The starting design was an 87-residue minibinder that laid two helices against its target, a co-chaperone DjlA N-terminal domain-containing protein from Pseudomonadota. Every structure and binding outcome here was computed, not measured.

Target: MLKKLKDIFKVKSNLEDSETLSSDKLKVGAAALLVEAALMDENFDDSEREAITRVLKQKFELTHEESNQLLDEAEIQQERAIDVHRFTQSINNAIAPSDRIEIIQMLWEVVYADGALDKYEAALITQLTGLLHVTSAENAKAKKAALNSVCLDNKKV

Starting binder: DEELIRQLKRSLRRFLRKLKRLMKMMDALDKAEKVAEPDGTPSPIVAIFRKIKRKIRPMMDRLFMKAMILAIKLFREKRKMRRARAR

This is the structural model for those sequences.
């Protein structure tokens, strides 16, 4: 694998000295991203965090035990809670459409209270509007109302 | 009840920030795929990036569901407070 990656960059590398990512750099970056993502999950206990730390120490060995251990952890979590579609169906059955719109407005308020909106926060809330069957027009209204609400609260000093 | 609302807001913000960091990682992996494979030809390093994305996706889904649960709890507590104040 490592030789094949080097060969691929060699074939493309007439200008390799400035913008070409080395295969080792990409592999290390990928392992670091995976470990950081896994550590951000609040449900990781100490044994799970220790397993991820072992993956970090064995980053040259992307193949065997570290892959299987992380895969086993992902599969366990997937089995317990993971069909987002079924989860959101349960929410939609339990929460009236007008209440779903209020929830969306509240999410916009929480995000706006943290400061200026960025594209990732907007994408998160937009994804949720689709899952809750809130229309684009309803979402735009909720977003505008949330911004107005947050601006009025900030002016109350 | 007012302290519970503050705790729920803090937890919801924390989960949304974690989701945002994972979305940034997915973006970085997508960009790395394009740099490694501009023509769309299959390559071993792109397979590594796709494998990492497959491991990140369940973590994002779990955090997303937890954030939704917190948002619903926060909504119910705010409604309860509104009803108590209207009386």
């Amino acid at each position: 694998m490592l030789k094949k990656l080097k060969d691929i960059f060699k074939v493309k590398s007439n200008l390799e000295d400035s913008e070409t990512l080395s295969s080792d750099k990409l592999k290390v970056g990928a392992a670091a991203l995976l470990v950081e993502a896994a550590l951000m999950d609040e449900n990781f206990d100490d044994s799970e965090r220790e397993a991820i730390t072992r993956v970090l120490k064995q980053k040259f060995e992307l193949t065997h035990e570290e892959s299987n251990q992380l895969l086993d952890e992902a599969e366990i979590q997937q089995e317990r809670a993971i069909d987002v579609h079924r989860f959101t169906q349960s929410i939609n059955n339990a929460i009236a459409p007008s209440d779903r719109i209020e929830i969306i407005q509240m999410l916009w308020e929480v995000v706006y209270a943290d400061g200026a909106l960025d594209k990732y926060e907007a994408a998160l809330i937009t994804q949720l509007t689709g899952l809750l069957h809130v229309t684009s027009a309803e979402n735009a209204k909720a977003k505008k109302a949330a911004l107005n609400s947050v601006c009025l609260d900030n002016k109350k000093v | 009840d007012e302290e519970l609302i503050r705790q729920l807001k803090r937890s919801l913000r924390r989960f949304l920030r974690k989701l945002k960091r994972l979305m940034k990682m997915m973006d970085a992996l997508d960009k790395a795929e394009k740099v490694a494979e501009p023509d769309g030809t299959p390559s071993p390093i792109v397979a590594i990036f796709r494998k990492i994305k497959r491991k990140i996706r369940p973590m994002m889904d779990r955090l997303f569901m937890k954030a939704m649960i917190l948002a619903i709890k926060l909504f119910r507590e705010k409604r309860k407070m509104r009803r108590a104040r209207a009386r």

The binder's first helix rested on the target's Val110, Tyr120 and Leu124. Its second covered a hydrophobic stretch including target Phe87, Ile91 and Leu128, then formed salt bridges with Asp99, Glu102 and Glu109. Below, mutated residues always belong to the binder, and their contact partners to the target.

The first candidate combined Lys51 to Arg, Pro58 to Arg and Arg79 to Lys, and its predicted binding was superior to the start's. Previously without steady partners, position 51 reached target Asp72 and position 58 formed a salt bridge with Glu75, while position 79 kept its bridge to Asp99. Removing a proline may also have steadied the helix. This became the running best.

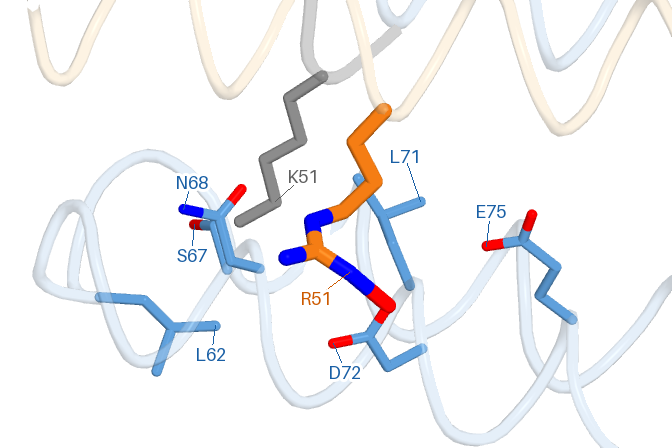
Lys51 to Arg near target Asp72 and Glu75, with the old side chain gray, the new one orange and target residues blue. In every panel, a dashed line is a polar contact in that particular model; the text follows the consensus of the predictions, so the two can differ.

Arg13 to Gln, Lys18 to Tyr and Lys79 to Met pushed predicted binding sharply downward. The old residues had formed salt bridges with target Asp114, Glu42 and Asp99, respectively. The candidate could not be placed reliably, plausibly because neutral side chains could not replace those charge pairs.

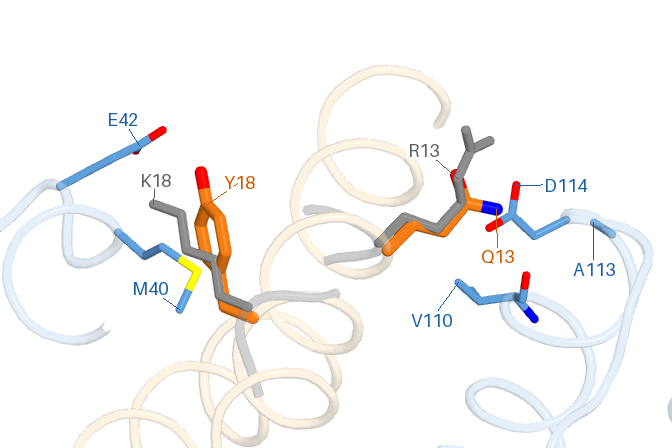
Arg13 to Gln and Lys18 to Tyr, overlaid on the earlier pose near target Asp114 and Glu42.

With Leu16 to Val, Lys18 to Ile and Phe75 to Trp, the binder was expected to bind far less tightly. Ile18 gave up the bridge to target Glu42, although Val16 met Leu124 and Trp75 hydrogen-bonded to Glu102. The pose moved, separating binder Met68 from target Ile91, perhaps to accommodate the larger ring.

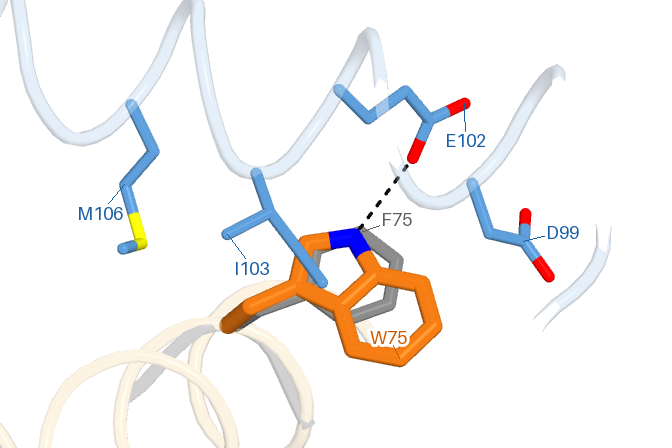
Phe75 to Trp among target Asp99, Glu102, Ile103 and Met106, with the old binder overlaid on the new pose.

In terms of modelled binding, Ile45 to Leu, Arg62 to Glu and Ile69 to Met left the binder on par with the running best. Leu45 found target Leu26, Glu62 lost a bridge to Asp41, and position 69 stayed on Phe87. Gain and loss may have cancelled, and the mutations were not kept.

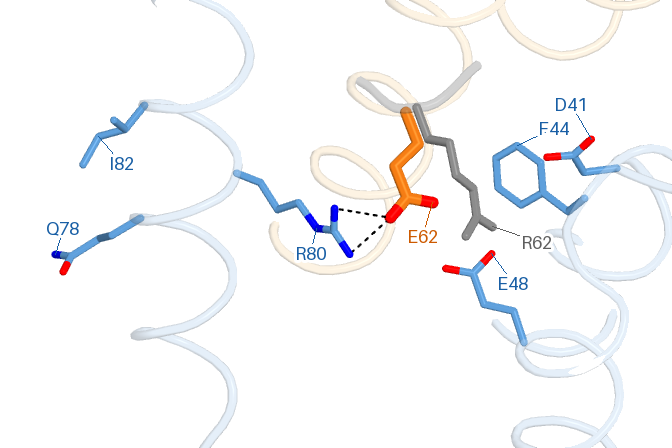
Arg62 to Glu near target Asp41, Arg80 and Ile82.

Ile48 to Arg, Lys55 to Arg and Met59 to Lys pushed predicted binding upward. Where Met59 had only grazed the target, Lys59 hydrogen-bonded to the backbone of Ala37 and Met40 and paired with Glu42, suggesting that an amine suited this acidic neighborhood. Arg55 gained contact with Leu34, while position 48 remained unengaged. All three were carried forward.

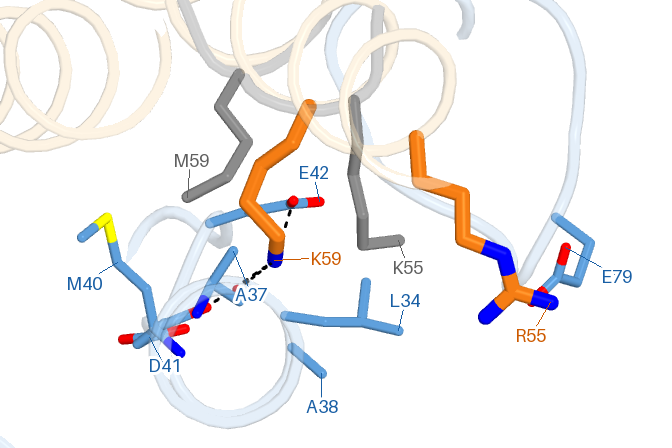
Met59 to Lys and Lys55 to Arg near target Leu34, Ala37, Met40 and Glu42.

With Met23 to Leu, Lys31 to Arg and Ala71 to Gly, the binder was expected to bind less tightly. Position 23 kept target Tyr120 and Leu124, and Arg31 merely brushed Glu16. Gly71 lost alanine's contact with Leu107, a plausible cost because glycine both removes a methyl group and loosens helices.

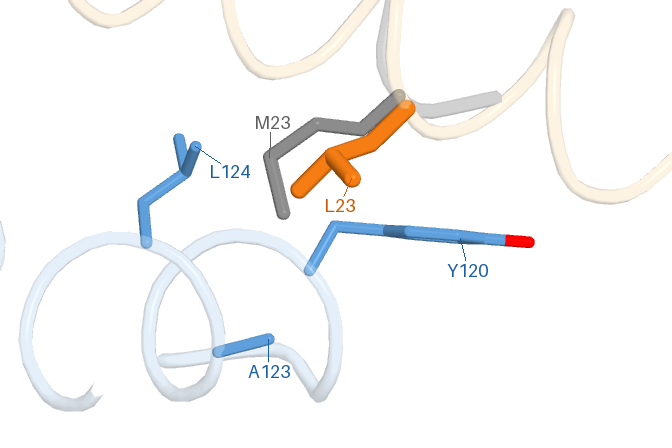
Met23 to Leu beside target Tyr120, Ala123 and Leu124.

Leu16 to Gln, Ala71 to Glu and Ile72 to Glu made predicted binding far inferior to the running best's. No dependable pose emerged. Leu16 had lain near target Val110 and Val111, Ala71 against Leu107, and Ile72 against Ile91 and Ile95. These greasy surfaces probably could not compensate polar or charged groups for leaving water.

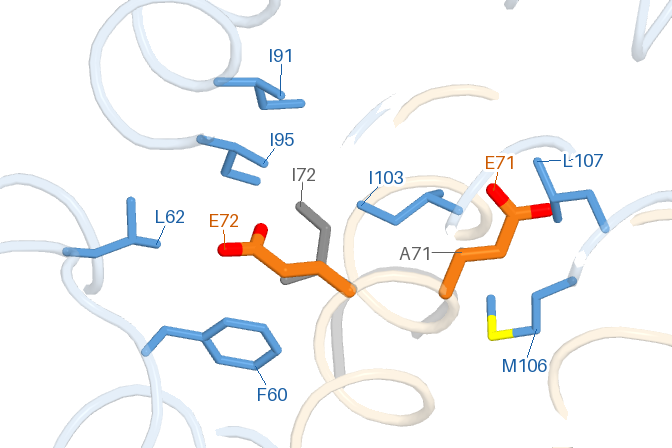
Ile72 to Glu and Ala71 to Glu, overlaid on the earlier pose near target Ile91, Ile95 and Leu107.

Basically, Met23 to Leu, Lys73 to Glu and Phe75 to Leu moved computed binding nowhere. All three positions kept their partners, including target Val55 for position 73, and leucine seemed an adequate substitute for the ring against Ile103 and Met106. The running best stood.

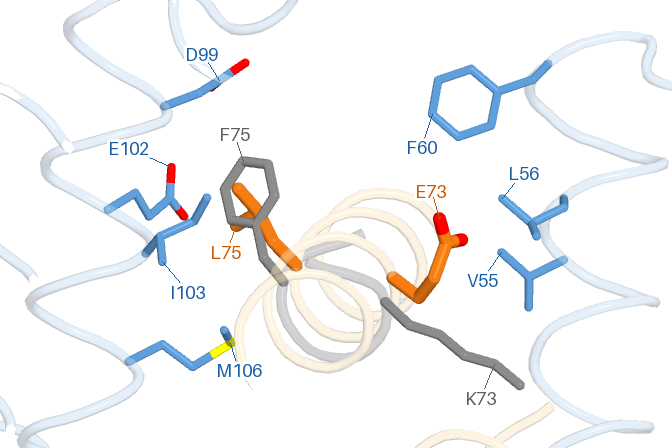
Phe75 to Leu and Lys73 to Glu near target Val55, Ile103 and Met106.

With Met23 to Phe and Leu63 to Tyr, weaker binding was predicted. Phe23 added target Ala123 to its neighbors, and Tyr63 traded contact with Glu42 for a hydrogen bond to Met40's backbone. However, the binder shifted and its Lys20 came off target Tyr120, so the rings may have been awkward to fit.

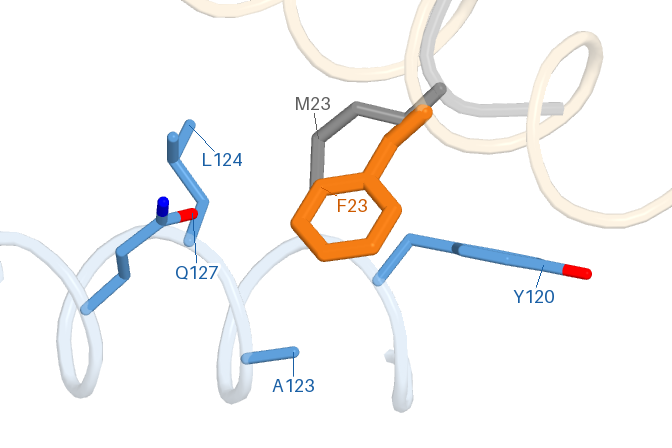
Met23 to Phe beside target Tyr120, Ala123 and Leu124.

In modelled binding, Met65 to Lys, Phe75 to Leu and Arg76 to His came out about level with the running best. Lys65 left target Ile82 but kept Phe87, reached Gln78 and Val84, and hydrogen-bonded to Ala81's backbone, its long carbon stem perhaps standing in for methionine. Position 75 kept its partners and position 76 still had none. Nothing was carried forward.

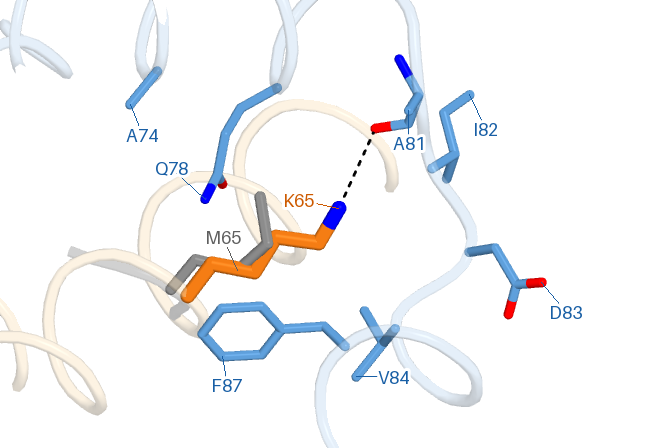
Met65 to Lys near target Gln78, Ala81, Val84 and Phe87.

Ala67 to Val, Met68 to Ile and Phe75 to Leu drove predicted binding upward. Val67 began to brush target Leu107 and Leu128, Ile68 retained Phe87, Ile91, Leu128 and Leu132, and Leu75 held the ring's old contacts. Binder Ala71 also gained target Ile103. A snugger hydrophobic fit was a likely explanation, though no single mutation could be credited. This became the running best.

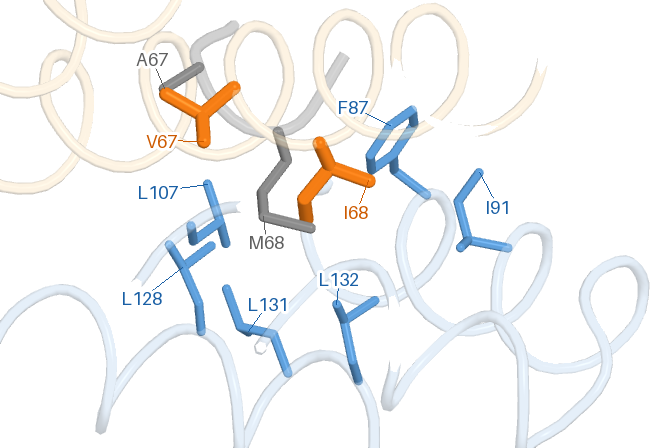
Met68 to Ile and Ala67 to Val among target Phe87, Ile91, Leu107 and Leu128.

With Met23 to Leu and Arg62 to Phe, the binder was expected to bind more tightly. Leu23 stayed on target Tyr120 and Leu124. Arg62 had by then no steady partner, whereas Phe62 lay against Ile82, and binder Val67 settled onto target Leu107. The wider hydrophobic coverage may have helped, and both mutations were kept.

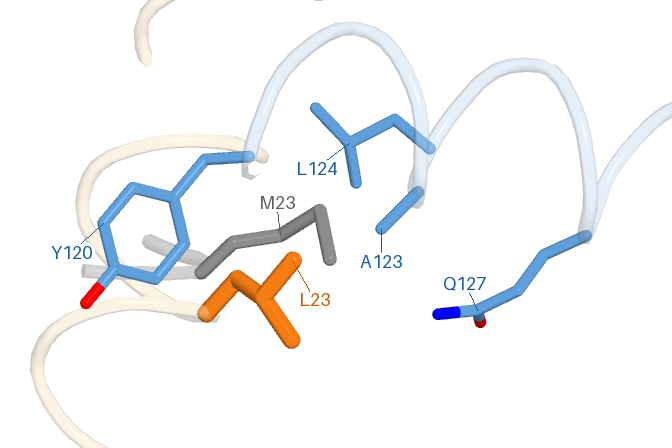
Met23 to Leu near target Tyr120, Leu124 and Gln127.

Arg55 to Lys and Lys59 to Met, both reversions, left predicted binding on par with the running best. Lys55 touched target Glu36 where arginine had become unengaged, and Met59 exchanged Met40 and an Asp41 bridge for Ala74 and Gln77. This region apparently allowed several arrangements. The reversions were dropped.

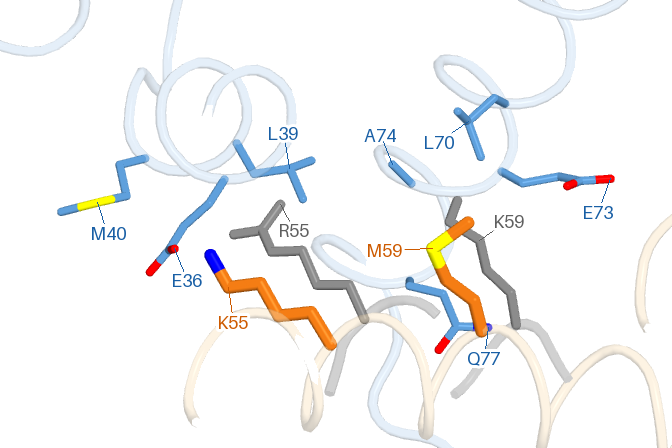
Arg55 to Lys and Lys59 to Met near target Glu36, Met40, Ala74 and Gln77.

Leu19 to Ile, Lys24 to Gly and Ile72 to Tyr pushed computed binding downward. Position 19 kept target Leu124, but Gly24 nearly let go of Tyr120. Tyr72 swapped Ile91 for Ile103, which binder Leu75 then lost. Crowding at one site and thinner packing at another could both have contributed.

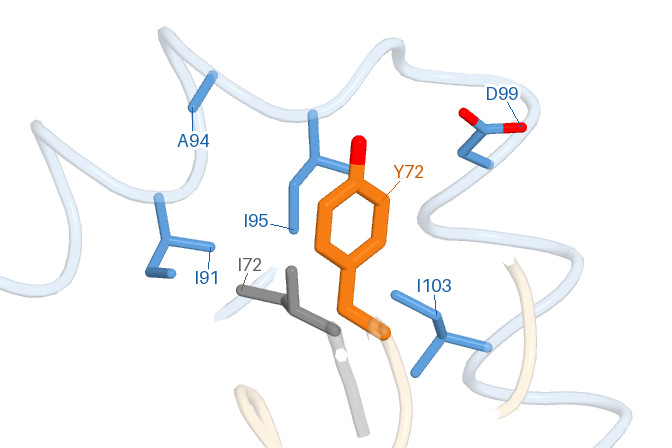
Ile72 to Tyr among target Ile91, Ile95 and Ile103.

With Asp61 to Arg, Met65 to Arg and Lys66 to Gln, looser binding was expected. Arg61 added a bridge to target Glu79, and position 66 remained free. Arg65 kept Phe87 but lost Ile82 and Val84, while binder Val67 left target Leu107. New salt bridges, here and elsewhere, seemingly did not repay the lost packing.

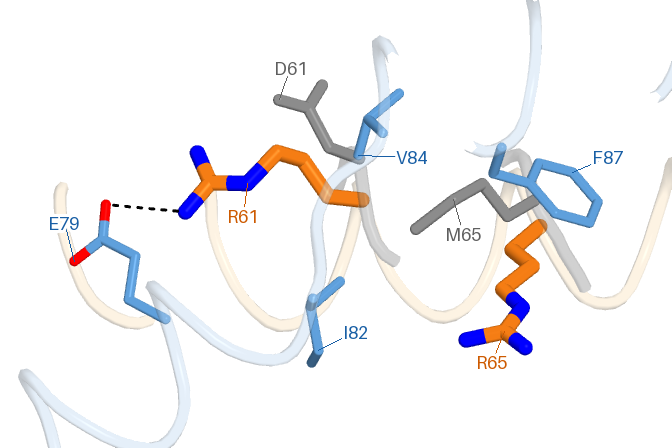
Met65 to Arg and Asp61 to Arg near target Glu79, Ile82, Val84 and Phe87.

In terms of predicted binding, Met65 to Phe, Ala71 to Gly and Leu74 to Val made the binder inferior to the running best. Phe65 lost target Ile82 and Gly71 only skimmed Ile103, though Val74 held Met106. Binder Ile69 also slipped off target Phe87, suggesting a less well seated second helix.

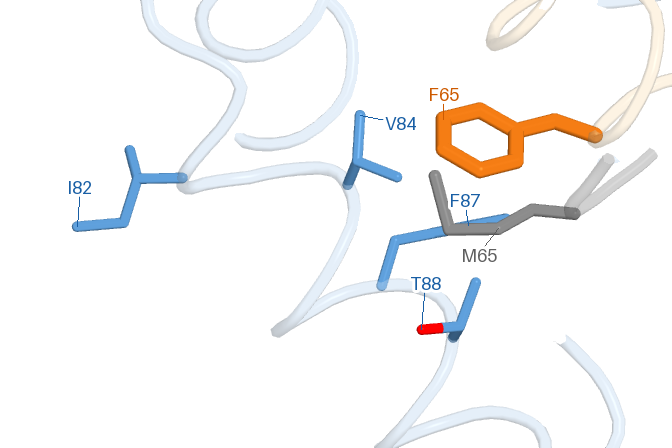
Met65 to Phe beside target Ile82, Val84 and Phe87.

Lys20 to Ile, Phe64 to Val and Lys79 to Asn sent modelled binding downward. Salt bridges disappeared from position 20 to target Asp118 and Glu121, and from position 79 to Asp99. Phe64 had spanned Leu124, Gln127, Leu128 and Leu131, whereas valine reached only Leu128. Any of these losses could have mattered.

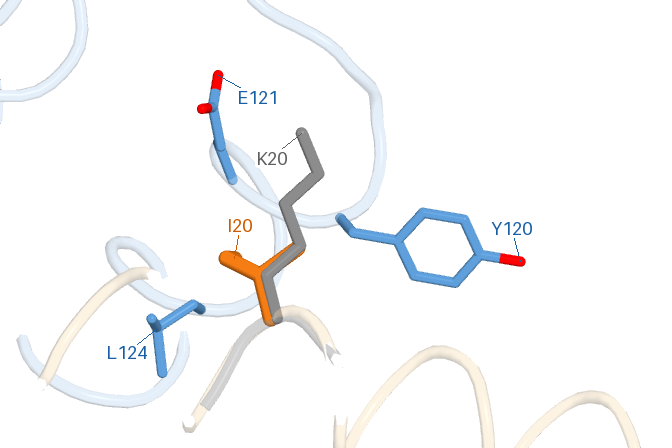
Lys20 to Ile near target Tyr120, Glu121 and Leu124, with the old binder overlaid on the new pose.

With Leu16 to Phe, Asp61 to Met and Val67 to Met, the binder was expected to bind less tightly. Phe16 pressed against target Leu107, Val111, Leu124 and Ile125, where leucine had sat loosely, and Met61 added Leu131. Met67 loosened valine's hold on Leu107 and Leu128. These mixed changes did not clearly explain the result.

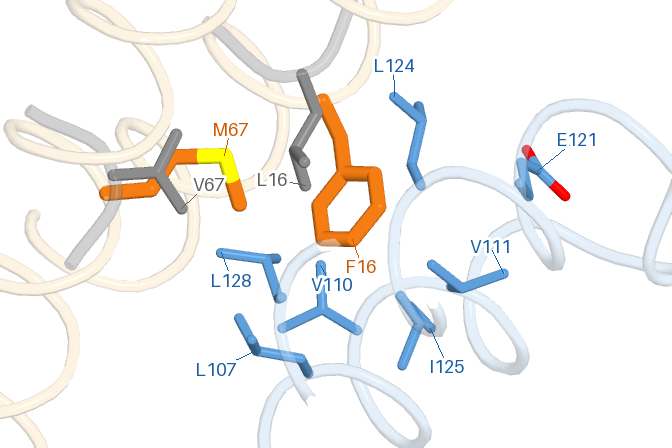
Leu16 to Phe and Val67 to Met among target Leu107, Val111, Leu124 and Leu128.

The overall best was the candidate that added Met23 to Leu and Arg62 to Phe. It also carried Arg48, Arg51, Arg55, Arg58, Lys59, Val67, Ile68, Leu75 and Lys79 from earlier mutations. Its interface was confidently modelled, and its predicted binding was far better than the start's.

Best binder: DEELIRQLKRSLRRFLRKLKRLLKMMDALDKAEKVAEPDGTPSPIVARFRRIKRRIRRKMDFLFMKVIILAIKLLREKKKMRRARAR

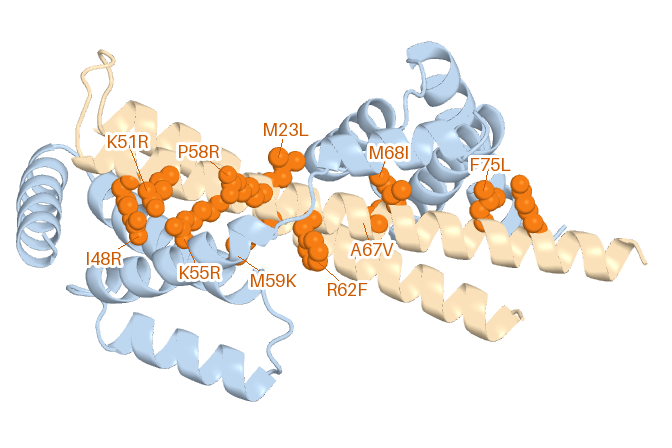
The final complex, with the target pale blue, the binder pale orange and side chains that differ from the start as orange spheres.

For this target, the predictions favored a hydrophobic face on the binder's second helix: Phe62 and Met65 by target Ile82, Phe64 across Leu124 to Leu131, and compact branched residues at 67, 68 and 72 against Leu107, Phe87 and Ile91. Alanine suited binder position 71, and leucine served at 23 and 75. Around that core they favored positive charges, with binder Lys20, Lys78, Lys79 and Arg82 meeting target carboxylates.

Because mutations came in groups, the cautions remained inferences. The predictions disfavored candidates that removed several salt bridges, put glutamate at binder positions 71 and 72, cut contacting side chains to glycine, or introduced larger rings at 16, 23, 65, 72 or 75.